A binder to this site on the Nocardiopsis translation elongation factor EFG/EF2 domain-containing protein had to satisfy two kinds of chemistry. The target's strands offered hydrophobic side chains, while the surrounding loops carried polar groups and charges of both signs. Covering hydrophobic surface is generally favorable, but stripping water from a polar group is costly unless a new partner replaces it.

Target sequence: MGDPLPPLPRPVRGVHVRAVLQTACPGYFALVWLDAEPGHGGTDMEFADGLPDTSPREFLPAEFRSAFAKGVREGLARLGGGRSPYAVRIVLRDALWSEIDSNTRSFEAAGGYAATEILACVREGRDPRPAGLGARPDRPAPAMPRDHRRARTYPDAGPTD

Starting minibinder, 63 residues: PYSQKELDFFEFKGILFQEFLSQFFEFLEKNGIKSPEEIKKYLDRFLENFFFVFKEDYEDLIN

Predicted structure:
């Protein structure tokens, strides 16, 4: 328990992080799109879904969501010299995960990359660039894989492709 | 026509796809997944994931 944290000085929107290592063996697979907002209520991190999710297992399994949150929290603390420099609200916008290649370490790593990028954006006064393992920071963030129209359509609503 | 760089890329990705597909079928077998609907769910995710990374890597290669 420490002193109350100041809120993130401004929103950092359009954060995309990637922890992808493709090999002939199991590797890392985590891609996450998120926004970071000034936090409230005196906690180091709040975590919110920015999409309606009628089935948490279908959007992002709870274990991966928890691992990502843990990675962000630990990353903020590490980069802040033992504790987060700000109170932050993370809003999850989309994610890709694999039953085969994803593990909690993939999402923890992605969380660490997100923390690094969020703090860099605040420190440098810039918009986020794609970050993490396999990312190209000199390029725009890729479009989210789902064209989210705010939760009217479920994945099982009809045939695709 | 494709450049040699593109052909090498396609060959590499093809080898990866074959290996990942083998691991995918092992996953289905190990977990007793036999319902066509469940198989399709997992296959769709596998293909979407592979294509997403393929597309990013290919666009990076040619730009």
């Amino acid at each position: 328990m420490g002193d109350p944290l100041p809120p993130l000085p401004r929103p950092v929107r359009g954060v995309h992080v990637r922890a992808v290592l493709q090999t002939a063996c199991p590797g890392y697979f985590a891609l996450v799109w998120l926004d970071a907002e000034p936090g409230h209520g005196g906690t180091d991190m709040e975590f919110a879904d920015g999409l309606p999710d009628t089935s948490p297992r279908e959007f992002l399994p709870a274990e991966f969501r928890s691992a990502f949150a843990k990675g962000v929290r630990e990353g903020l603390a590490r980069l802040g010299g033992g504790r987060s420099p700000y109170a932050v609200r993370i809003v999850l916008r989309d994610a890709l995960w694999s039953e085969i290649d994803s593990n909690t370490r993939s999402f923890e790593a992605a969380g660490g990359y997100a923390a690094t990028e969020i703090l860099a954006c605040v420190r440098e006064g810039r918009d986020p660039r794609p970050a993490g393992l396999g990312a190209r920071p000199d390029r725009p963030a890729p479009a989210m894989p789902r064209d989210h129209r705010r939760a009217r359509t479920y994945p099982d609503a009809g045939p695709t492709d | 026509p494709y450049s040699q760089k593109e052909l090498d890329f396609f060959e590499f990705k093809g080898i990866l796809f074959q290996e990942f597909l083998s691991q995918f079928f092992e996953f289905l077998e190990k977990n007793g997944i036999k319902s066509p609907e469940e198989i399709k769910k997992y296959l769709d995710r596998f293909l979407e994931n592979f294509f997403f990374v393929f597309k990013e890597d290919y666009e990076d290669l040619i730009n």

The binder met the site with two helices. Every structure and effect described here was computed, and none rests on a binding measurement. Each mutant was compared with the parent, meaning the best design up to that point, and all substitutions were in the binder.

## Mutant 1: F52E

F52E was predicted to impair binding. In the parent, F52 on helix 2 lay against a hydrophobic patch formed by target L31, W33, L96 and P142. The mutant could not be placed reliably on the target, plausibly because glutamate removed the ring and brought a charge to a nonpolar surface. F52 was kept.

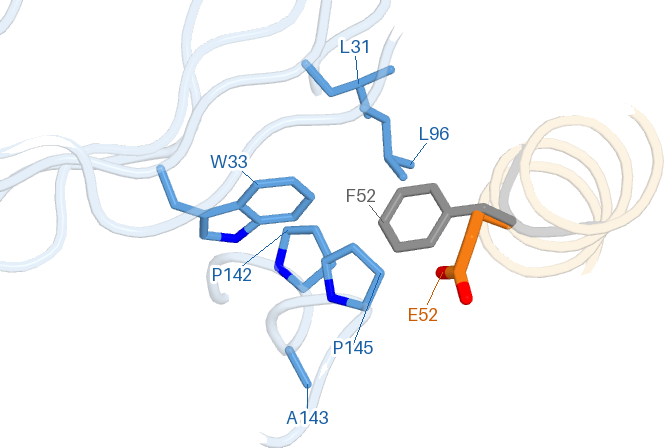
F52E laid onto the parent's pose near target L31, W33, L96 and P142, with the old side chain gray, the new one orange and target residues blue. Here and below, any dashes link polar atoms that lie close in one sampled model; the discussion ignores those that don't recur across predictions.

## Mutant 2: F50M

With F50M, predicted binding was essentially unchanged. Neither phenylalanine nor methionine at this helix 2 position made a persistent contact with the target, which probably explained why one hydrophobic side chain could stand in for the other. The parent was retained.

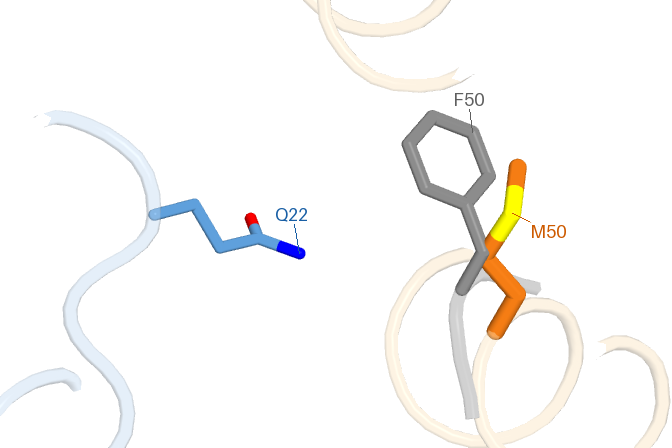
F50M shown with target Q22.

## Mutant 3: E56W

E56W came out behind in the prediction. The glutamate on helix 2 had rested against target P142, whereas the tryptophan mutant had no well-defined binding mode. A bulky, uncharged ring may have fitted poorly at this part of the interface.

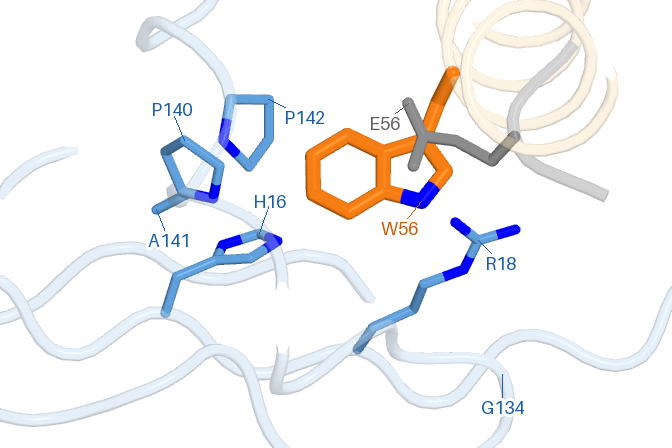
E56W beside target H16, R18 and P142.

## Mutant 4: F50E+F52Y

Predicted affinity was lower for F50E+F52Y, and its placement was uncertain. Tyrosine preserved the ring that had covered target L31, W33, L96 and P142, but added a hydroxyl that may have been costly to bury. Binder F50 had no lasting target contact, although a charge there might have disturbed the binder's own packing. The two effects could not be separated.

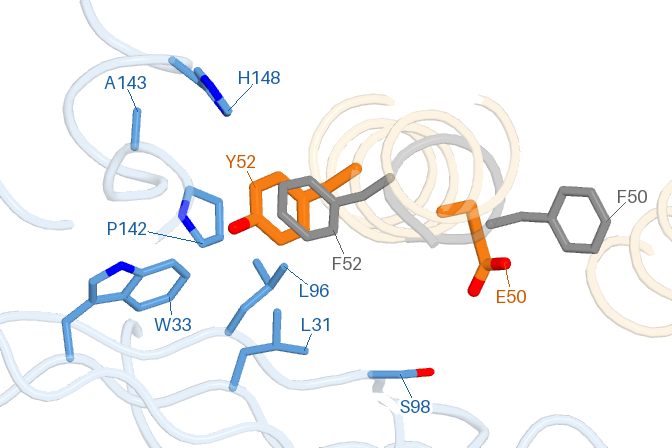
F50E+F52Y with target residues including L31, W33, L96 and P142.

## Mutant 5: F24L

The modelled interface improved with F24L. On helix 1, F24 had packed against target I100, which the smaller leucine only grazed. Elsewhere, binder L16 gained contact with target T23 and binder F20 with target I100, while binder K13 lost its hydrogen bond to target Q22 and binder F27 drew away from I100. The benefit may therefore have come from helix 1 settling differently against the loops. This mutant became the parent.

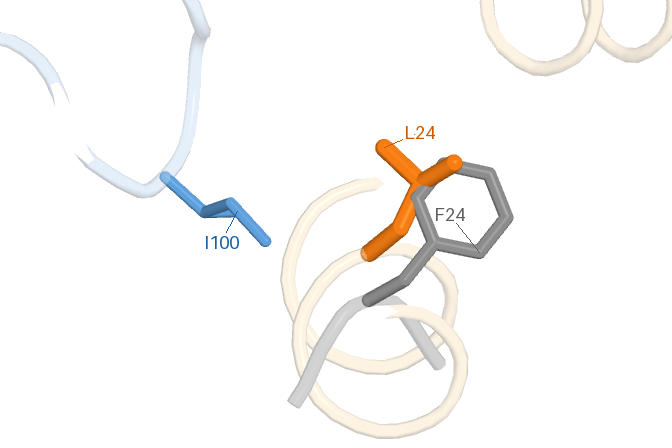
F24L next to target I100.

## Mutant 6: Y42K

Y42K came out far behind the new parent in the prediction. The tyrosine on helix 2 had lain against target E99. Lysine might have been expected to pair with that carboxylate, yet no dependable complex emerged. The contacts did not explain so large a loss, and the substitution was not adopted.

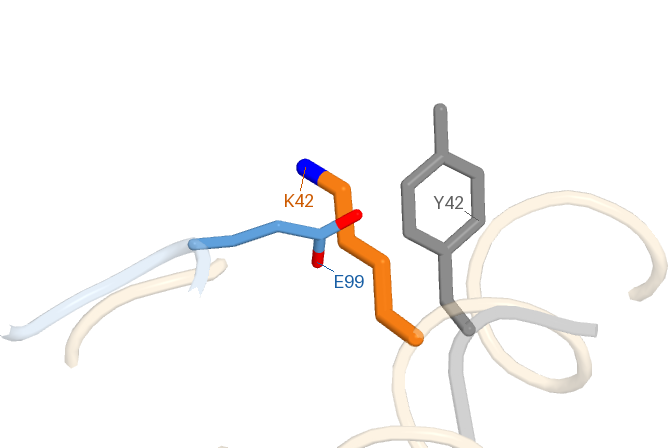
Y42K beside target E99.

## Mutant 7: K13T+E48D

Predicted binding was greatly reduced by K13T+E48D. On helix 1, K13 had only brushed target Q22, but E48 on helix 2 had packed against target L96 and R149 and formed a salt bridge with the arginine. Aspartate has the same charge with one less methylene, so it may have fallen short. The mutant's geometry was unresolved, however, and neither substitution was tested alone.

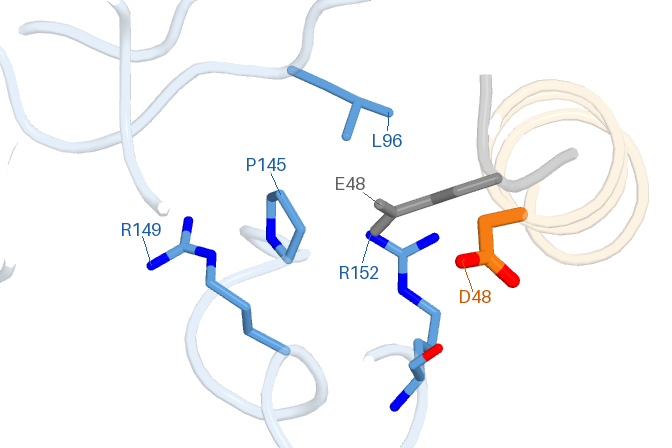
E48D with target L96, P145, R149 and R152.

## Mutant 8: Q23Y

The modelled interface deteriorated with Q23Y. Glutamine on helix 1 had touched target I100. Tyrosine kept that contact, reached target P26 and formed a hydrogen bond to the backbone of target A24. These contacts gave no reason for the decline, a reminder that added interactions need not produce a net gain.

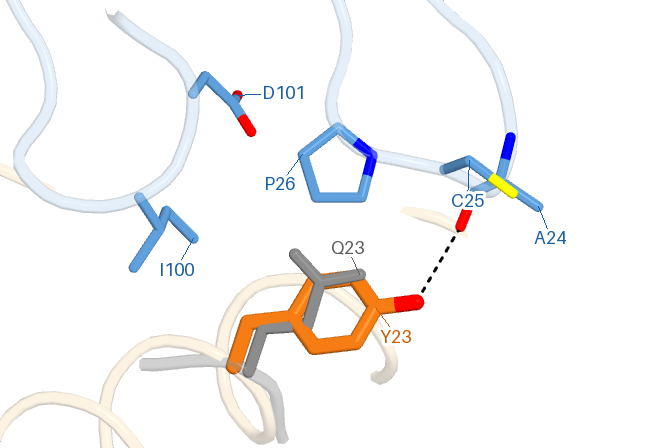
Q23Y near target A24, P26 and I100.

## Mutant 9: L16N

L16N was predicted to impair binding severely. Leucine on helix 1 had nestled against target Q22 and T23, and with asparagine the binder found no convincing position. Both target residues are polar, but their carbon atoms offer a packing surface that probably suited leucine better than a small amide needing hydrogen bond partners.

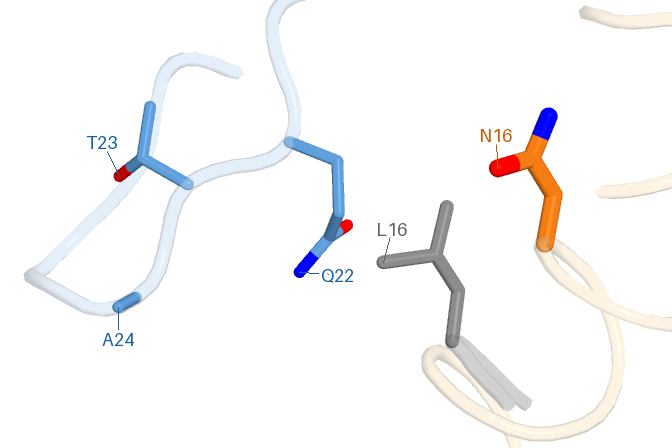
L16N alongside target Q22, T23 and A24.

## Mutant 10: F20D+V53T

F20D+V53T had lower predicted affinity than the parent. F20 on helix 1 had contacted target Q22, I100 and D101, and V53 on helix 2 had covered target V20 and F29. No new contacts could be assigned with confidence. Aspartate may have been repelled by D101, or the threonine hydroxyl may have been ill suited to the hydrophobic strands, and both could have contributed.

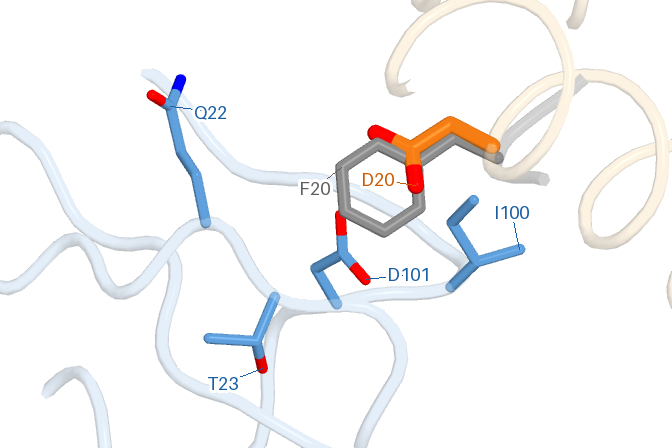
F20D among target Q22, T23, I100 and D101.

## Mutant 11: E56Q

E56Q reduced predicted binding. In this parent, E56 formed a salt bridge with target R18 as well as touching target P142. Glutamine made only a hydrogen bond to R18, and binder L16 lost contact with target T23. Because the two side chains are nearly the same size, the result suggested that the negative charge mattered.

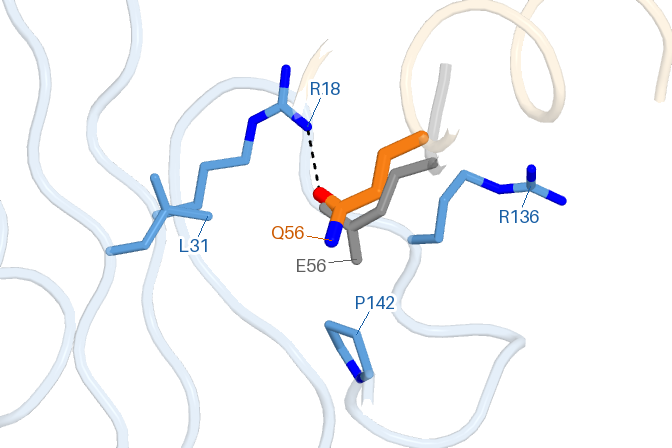
E56Q with target R18, L31, R136 and P142.

## Mutant 12: L16Q+V53E

Predicted affinity was much lower with L16Q+V53E, and the complex was poorly defined. Binder L16 had packed against target Q22 and T23, and binder V53 against target V20 and F29. Making both side chains polar probably sacrificed nonpolar packing on each helix. This agreed with the earlier substitutions at these positions, though the share due to each remained unknown.

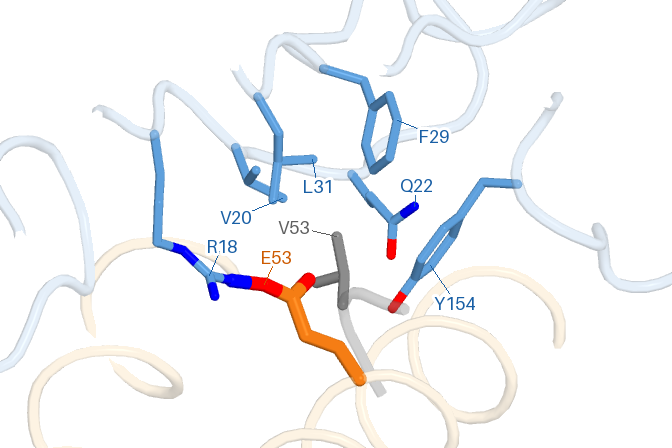
V53E near target R18, V20, F29 and L31.

## Mutant 13: E56D

In the prediction, E56D came out behind. Aspartate preserved the salt bridge with target R18 but gave up the contact with target P142. On helix 1, binder F27 replaced F20 against target I100. Charge alone thus seemed insufficient at position 56, where the extra length of glutamate apparently helped too.

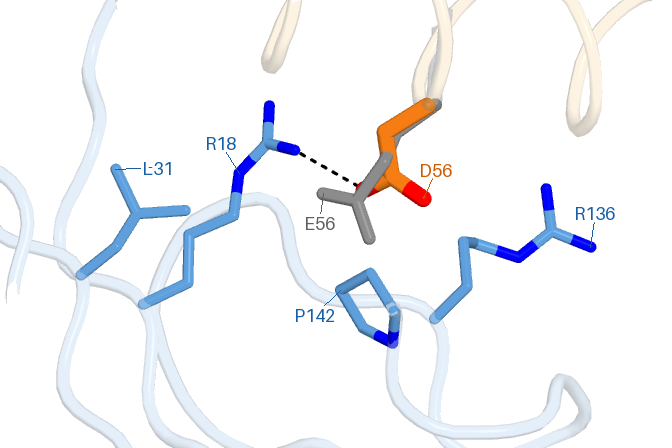
E56D shown with target R18, L31, R136 and P142.

## Mutant 14: E56Y

E56Y was predicted to impair binding. Tyrosine spread across target R18, A135, R136 and P142 and formed a hydrogen bond to the R136 backbone, but it could not reproduce the glutamate's salt bridge with R18. Of the residues tried here, only glutamate combined negative charge with enough reach for P142, a likely reason for its advantage. The parent still carried F24L alone.

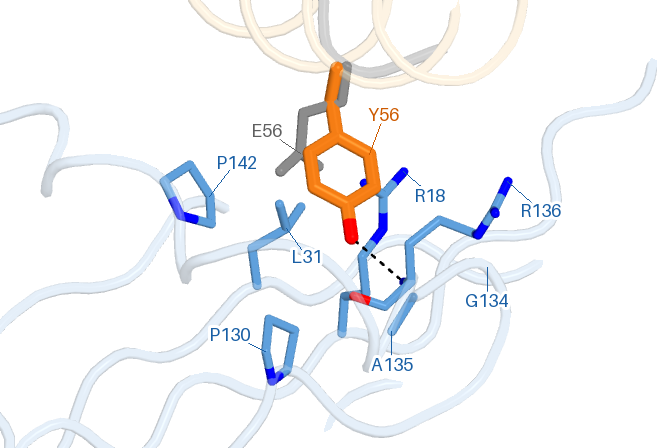
E56Y among target R18, A135, R136 and P142.

## Mutant 15: E19I+Y42K

E19I+Y42K came out ahead in the prediction. On helix 1, isoleucine touched target A24 as lightly as glutamate had. Lysine kept the tyrosine's packing against target E99 and added a salt bridge to it. Binder K13 regained its hydrogen bond to target Q22 and binder F27 its contact with target I100, while binder F20 left target I100 and D101.

Y42K alone had greatly reduced predicted binding in the same parent, so E19I made the difference when lysine was present. Its faint contact did not explain why, and E19I was never tested by itself. Both substitutions were carried forward.

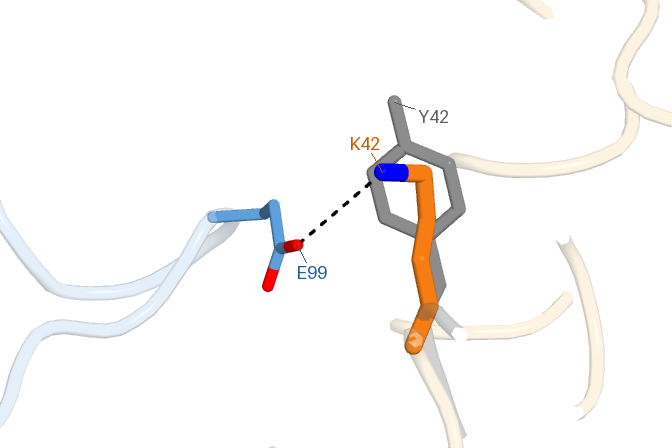
The Y42K substitution of the double mutant beside target E99.

## Mutant 16: F20K

Predicted affinity was higher with F20K. In the parent, the ring had rested on target Q22 and T23. Lysine instead formed hydrogen bonds to the backbone of target T23 and C25 and lay against target D101 in a salt bridge, although binder K13 again lost its hydrogen bond to Q22. Backbone carbonyls and a carboxylate probably made a good setting for an ammonium group, a view consistent with the setback for the mutant containing F20D. The substitution was kept.

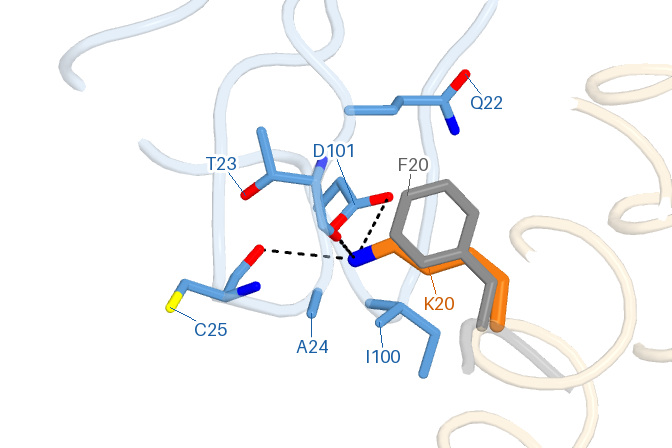
F20K with target residues including T23, C25 and D101.

## What the target asked of a binder

The best design overall was E19I+F20K+F24L+Y42K. It came out far ahead of the start in the prediction, and its interface was modelled with confidence.

Final sequence: PYSQKELDFFEFKGILFQIKLSQLFEFLEKNGIKSPEEIKKKLDRFLENFFFVFKEDYEDLIN

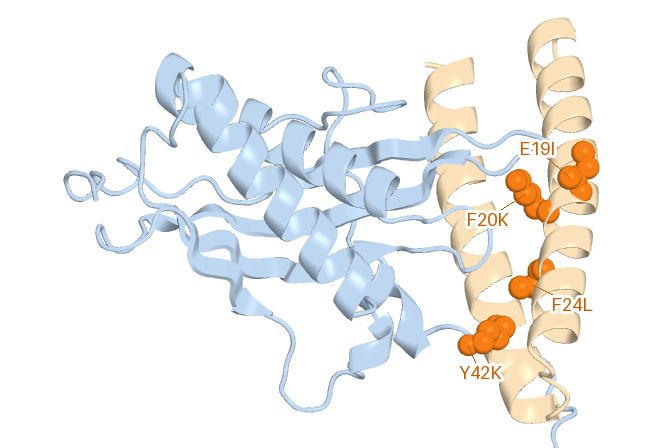
The whole final complex, with the target pale blue, the binder pale orange and the side chains of E19I+F20K+F24L+Y42K as orange spheres.

The predictions favored nonpolar side chains over the target's strands, with binder F52 on the patch around target L31, W33 and L96, and binder V53 on target F29. On helix 1, they favored leucine at position 16 against target Q22 and T23, and leucine over phenylalanine at position 24. In the final model, binder Q23, L24 and F27 gathered around target I100.

Around this packing, the predictions favored complementary charges with sufficient reach. Binder K20 paired with target D101, and binder K42 with target E99, though K42 was favored only alongside binder I19. Glutamate remained the preferred residue at position 56, even though the final model showed only its packing on target P142. Binder E48 paired with target R149 but was never varied alone. Other modelled links went untested: binder R45 to target E99, N49 to the target W97 backbone, D57 to target R18, and D60 to target R136 and R139.

The predictions disfavored mutants with polar replacements at binder positions 16, 52 or 53, an acid at 20 or a shortened acid at 48 or 56, although the evidence for 20, 48 and 53 came from double mutants. They also disfavored large aromatic rings at 23 and 56, even where those rings touched more of the target.